Biochemist: The target is the transcriptional activator protein CopR, from Bacteroidota.

Its sequence is: MILIVDDKPENIFSLDKTLQAKGFRTDSALSGEEALKKCLKNEYALIILDVQMPEMDGYEVAEFLSSSKKTKDIPIIFLPPRQKLTGSFPNLLTLTVWRA

The starting minibinder is: QNPSEGEELPPFPILDPKRGLTFTVFFWRLDPDDEDLPVSRAEVELVKGKKSIRRRLPPEDYSHITGGQANLIANAIEIFLKYAEKLEKAIN

Predicted complex (target, then binder):
Amino acid sequence: MILIVDDKPENIFSLDKTLQAKGFRTDSALSGEEALKKCLKNEYALIILDVQMPEMDGYEVAEFLSSSKKTKDIPIIFLPPRQKLTGSFPNLLTLTVWRA
Amino acid sequence: QNPSEGEELPPFPILDPKRGLTFTVFFWRLDPDDEDLPVSRAEVELVKGKKSIRRRLPPEDYSHITGGQANLIANAIEIFLKYAEKLEKAIN
Repeated sequence: MILIVDDKPENIFSLDKTLQAKGFRTDSALSGEEALKKCLKNEYALIILDVQMPEMDGYEVAEFLSSSKKTKDIPIIFLPPRQKLTGSFPNLLTLTVWRA
Repeated sequence: QNPSEGEELPPFPILDPKRGLTFTVFFWRLDPDDEDLPVSRAEVELVKGKKSIRRRLPPEDYSHITGGQANLIANAIEIFLKYAEKLEKAIN
């Protein structure tokens, strides 16, 4: 089951529809806090994680997930910013929290 | 066949902490703003510690891919599932 984390319901709906059409099972969270709570209660094979969210951004969510035995091994795909500018995405390789 | 295959779209990095690697999917499109155009080139890169391996995908893996970010992400996930273990073995 894939967890989709995005503060905008329209982005979740688009991903849900697309992933389900490809045969994936999906779940969703509208905030970083909701995502962390769901990860405590459920098991996910992969997390799709929006970076630009209010209050708790995607990098913060990923940092929390890396600190727990239950969630530290779940693969994470980060969403690029939804902007007109091409190539305008923060470099994830500068984050040190991904060390295994 | 086409040495200029358009412009690189924002990449899709996938962190795989269990394997200790990052698997990144790259897509190109002849016109990045035209979502009706198919992906014109795809590459994958696996980084594990100080080592990396990068491969150009065969057209059957990407030539059907159209649409916006949701479809690009869904296909990036499928590519990760198809190639991650193979590339990890090749880099080790």

Structural biologist: All structures and binding effects here come from computation, not measurement.

Biochemist: What does P13I/L15Y/D16L/N71E do to the binder?

Structural biologist: Predicted affinity is lower, so the start remains the reference. On the binder's first strand, Y15 keeps the backbone hydrogen bond to target I76 but loses target W98, while L16 now rests against target P75. Helix position 71 still meets target T18. No single replacement can be blamed.

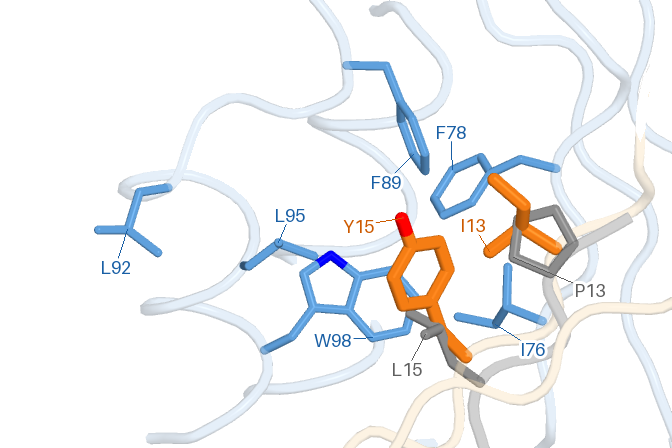
L15Y and P13I near target I76, F78 and W98, with old side chains gray, new ones orange and target residues blue. These views use one predicted model apiece and draw its polar contacts as dashes; a bond that most other predictions lack is treated as absent in the text.

Biochemist: And I73K?

Structural biologist: Predicted affinity is much lower. This helix isoleucine nestles among target L15, I48 and L79, and lysine loses I48. Placing a charge among these hydrocarbon side chains is probably costly.

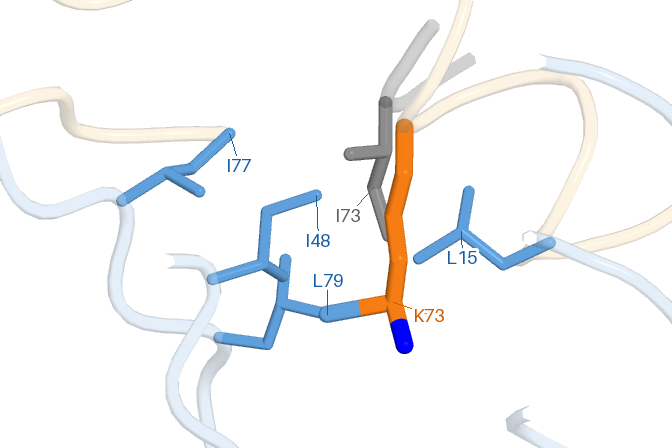
I73K among target L15, I48, I77 and L79.

Biochemist: How does the P13M/I77V mutant fare?

Structural biologist: Predicted affinity is about the same. On the helix, the shorter V77 keeps target L46 but no longer reaches I48. On the strand, methionine only grazes the target, as proline does. Neither replacement is kept.

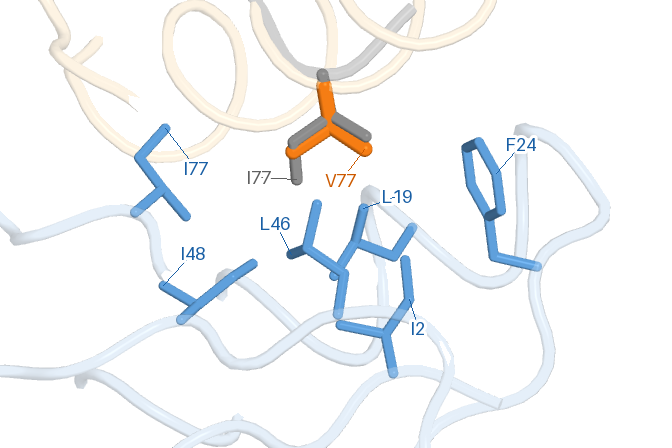
I77V with target I2, L46 and I48.

Biochemist: What about P17N?

Structural biologist: Predicted affinity is higher, and this mutant becomes the reference. The loop proline leans on target K72 and D73, whereas asparagine hydrogen-bonds to target S66 and the backbone of K72. Proline cannot donate hydrogen bonds, so an amide likely suits this polar edge better.

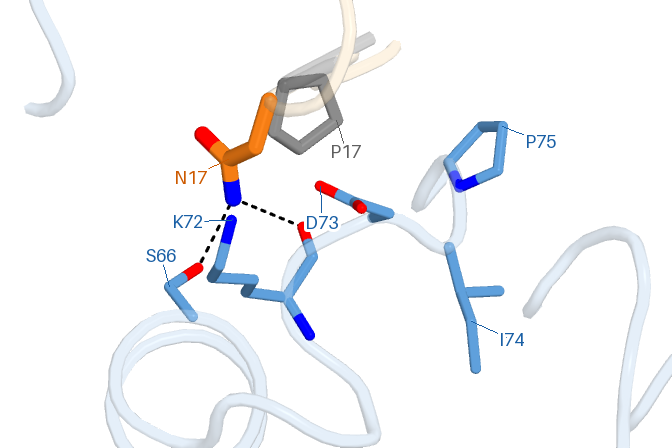
P17N beside target S66, K72 and D73.

Biochemist: Building on that, P10W/I14L/T22L/Q69H?

Structural biologist: That gives far lower predicted affinity. Loop residue W10 adds target F89, strand residue L14 adds target P75, and L22, on the second strand, skims target T96. However, helix position 69 and binder F12 both lose target P80, and F12 also loses target I77. Disturbed packing there may outweigh the gains.

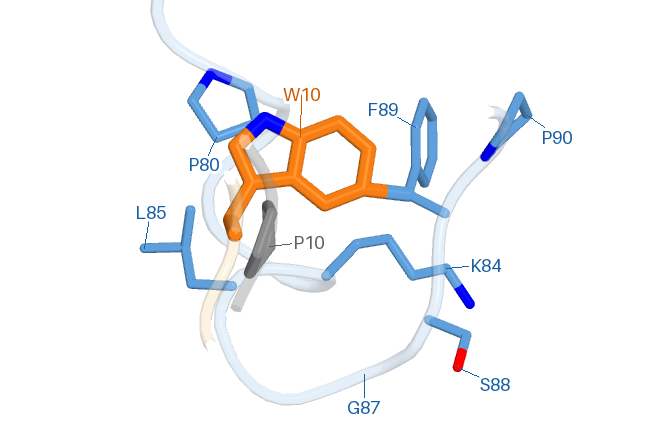
P10W near target P80, L85 and F89.

Biochemist: What happens with N71Q?

Structural biologist: Predicted affinity hardly moves, and the reference stands. Both amides lie against target T18 from the helix, so the extra length seems to add little.

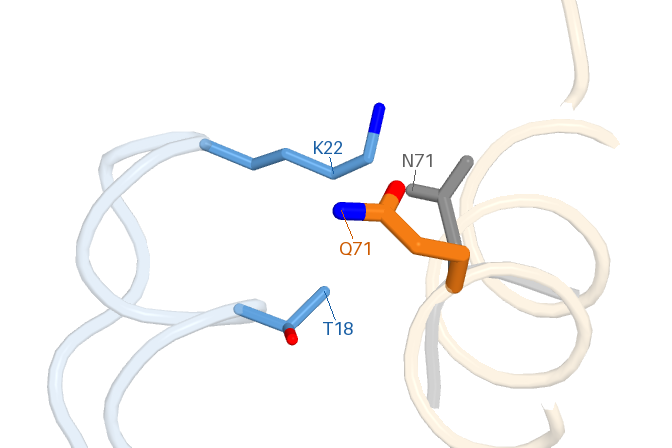
N71Q with target T18 and K22.

Biochemist: And P13V/A70Q?

Structural biologist: Predicted affinity is again essentially unchanged, and neither is adopted. Valine preserves the backbone hydrogen bond that strand residue P13 makes with target F78 in the reference. Helix residue Q70 touches target S14 and L15, just as alanine does.

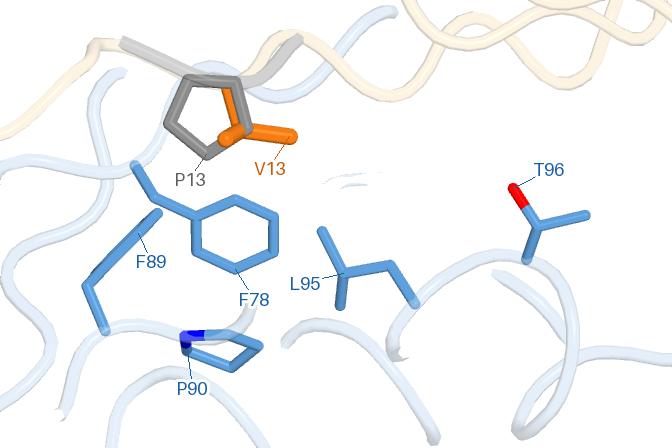
P13V beside target F78, F89 and L95.

Biochemist: How about N17W/A74S?

Structural biologist: Predicted affinity is sharply lower. Tryptophan spreads across target A62, L65, I76 and W98 but forfeits asparagine's hydrogen bonds, and the binder shifts position. On the helix, serine brings a hydroxyl near the target's nonpolar L19. Either replacement could be responsible.

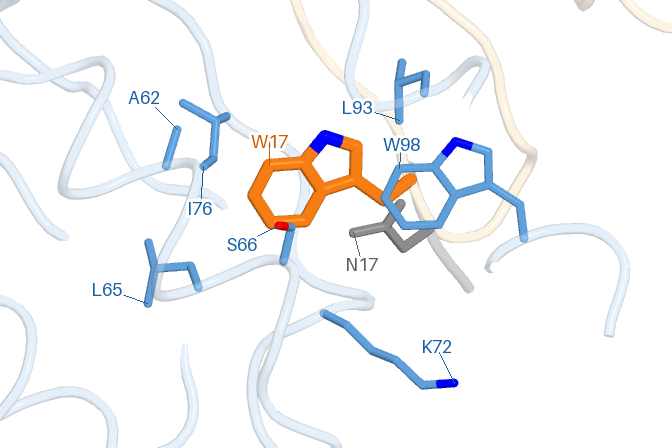
N17W among target A62, L65, S66, K72 and W98.

Biochemist: What does K18Y give?

Structural biologist: Much lower predicted affinity. The loop lysine lies against target D73, while tyrosine finds no lasting partner. Losing a positive charge beside that acidic residue is a plausible cause.

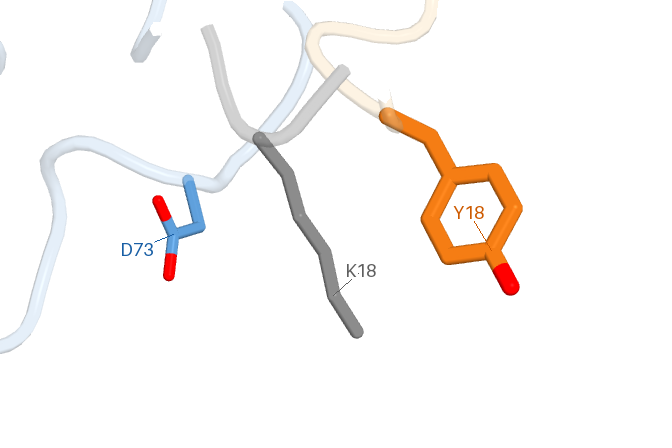
K18Y with target D73.

Biochemist: And the L21V/N71T/N75G/L81Y mutant?

Structural biologist: Its predicted affinity is higher, so all four replacements enter the reference. The contacts don't explain why. Strand position 21 stays clear of the target, and along the helix T71 loosens from target T18, G75 gives up a faint touch on target K22, and Y81 only brushes target F24, A45 and L46, where leucine sits snugly on F24.

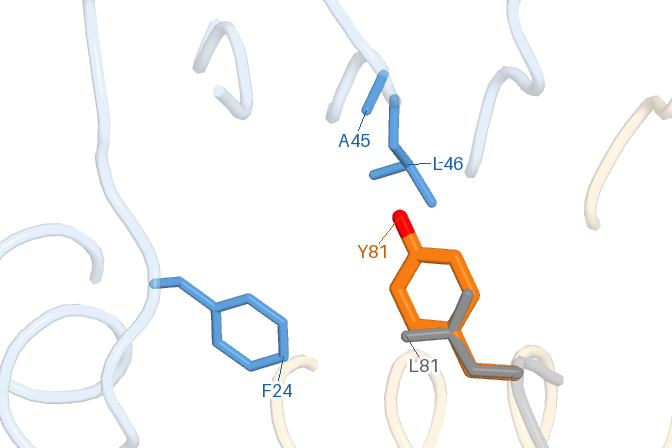
L81Y near target F24, A45 and L46.

Biochemist: What about I77L in the binder?

Structural biologist: Predicted affinity comes out lower. Leucine keeps target L46 but trades target I48 for target I77. Valine also loses I48, in a mutant with no evident penalty, so I suspect leucine's different branching matters more than that contact.

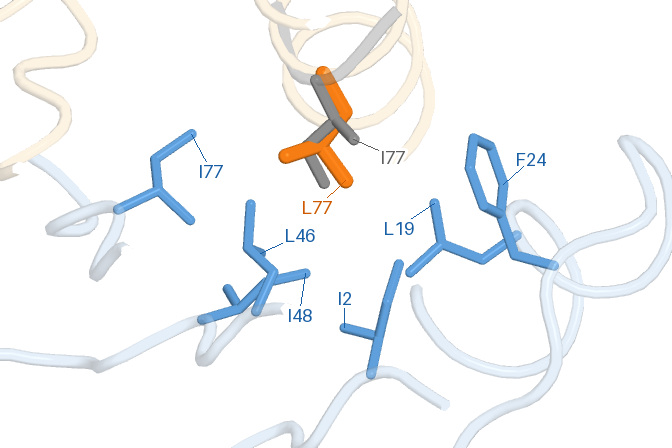
Binder I77L among target L46, I48 and I77.

Biochemist: How does L15V/E78W compare?

Structural biologist: It has lower predicted affinity. Strand residue V15 retains the backbone bond to target I76 and adds contact with F78. On the helix, E78 forms a salt bridge with target K22, whereas tryptophan engages nothing consistently. The lost charge pair is the likelier cause.

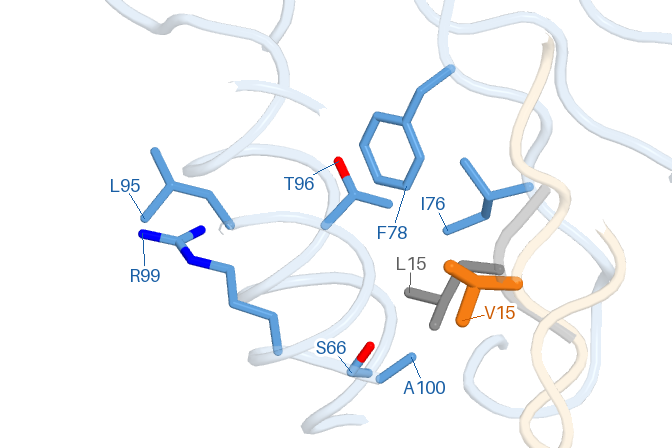
Binder L15V beside target I76 and F78.

Biochemist: And L15P/T22N?

Structural biologist: Predicted affinity is far lower. The first strand loses its backbone bonds to target I76 and F78, and the binder moves, pairing its second strand with target V97 and R99 while N22 meets target T96. Proline lacks a backbone amide hydrogen, which could explain the broken pairing at position 15.

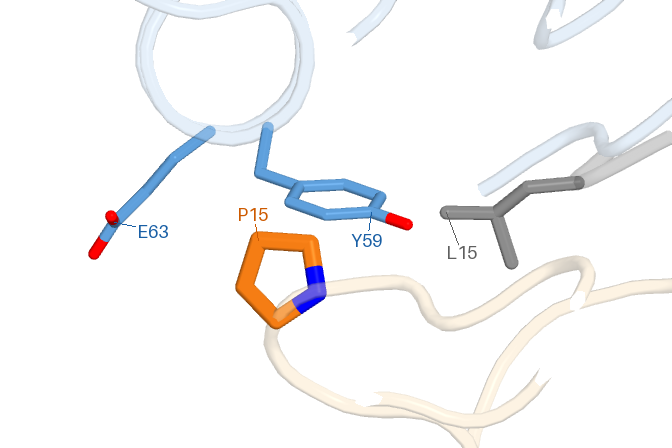
L15P near target Y59 and E63, with the old binder laid onto the new pose.

Biochemist: What comes of T71Q/I73V?

Structural biologist: Higher predicted affinity, making this the reference. Q71 hydrogen-bonds to target T18, which threonine scarcely reaches. The smaller V73 keeps target L79 and exchanges target L15 and I48 for I77, while binder Q69 gains target L79. The helix may seat better, but neither replacement is isolated, and the earlier N71Q makes little difference.

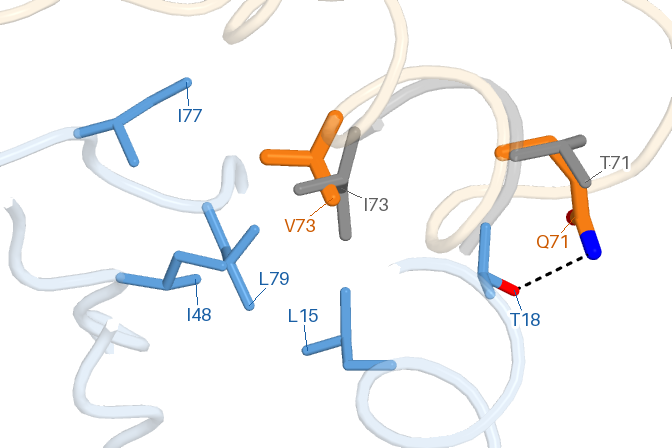
I73V and T71Q with target L15, T18, I77 and L79.

Biochemist: What does V21D do?

Structural biologist: Predicted affinity is lower. Valine makes no stable target contact from the second strand, and aspartate only skims target R99, so the contacts say little. Aspartate's poor fit to strands may unsettle the binder itself.

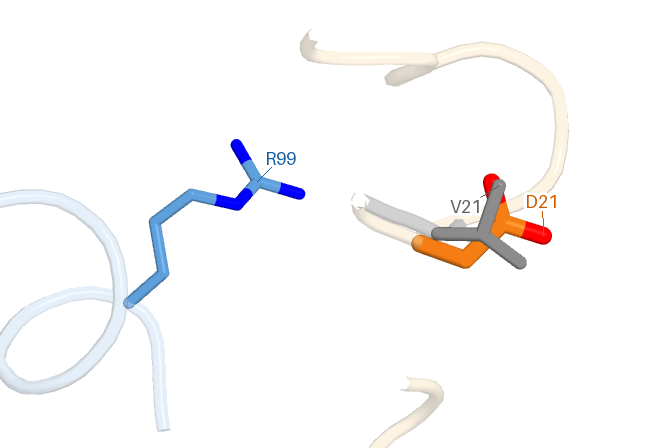
V21D near target R99.

Biochemist: And P11I/E78W?

Structural biologist: This mutant's predicted affinity is lower too. Loop position 11 goes from grazing target P80 to resting on target F89. W78 touches target F24 but loses the salt bridge to K22, and binder Q71 loses its bond to target T18. Both mutants containing E78W fall short, which suggests the glutamate matters.

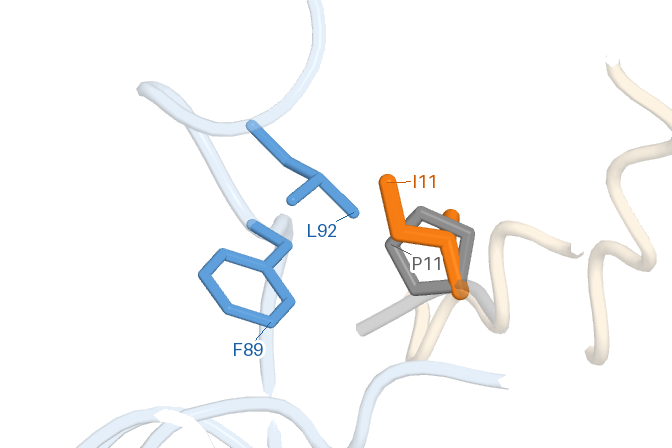
P11I beside target F89 and L92.

Biochemist: Which design ranks highest overall?

Structural biologist: The one carrying P17N/L21V/N71Q/I73V/N75G/L81Y. Its predicted affinity is much higher than the start's, and its interface is modelled with confidence.

Its sequence is: QNPSEGEELPPFPILDNKRGVTFTVFFWRLDPDDEDLPVSRAEVELVKGKKSIRRRLPPEDYSHITGGQAQLVAGAIEIFYKYAEKLEKAIN

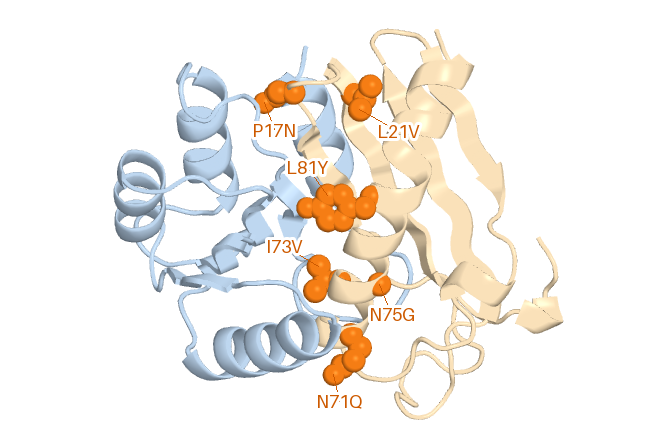
The final complex, with the target pale blue, the binder pale orange and side chains that differ from the start as orange spheres.

Biochemist: So what does this target want from a binder?

Structural biologist: The predictions favor a strand whose backbone at positions 13 and 15 pairs with target F78 and I76, with nonpolar F12 and I14 covering target I77. In the following loop, they favor asparagine at 17 for hydrogen bonds to target S66 and K72, and lysine at 18 beside target D73.

Along the helix, they favor beta-branched hydrophobic residues at 73 and 77 facing the target's L46, I48, I77 and L79 patch, with binder F80 and Y81 alongside. Around that core, the top design has glutamines at 69 and 71 bonding to target R82 and T18, a small alanine at 74, and glutamate at 78 paired with target K22.

They argue against lysine at 73, tyrosine at 18, leucine at 77 and aspartate at 21. Proline at 15 and tryptophan at 17 or 78 also look unfavorable, though each appears only alongside another replacement.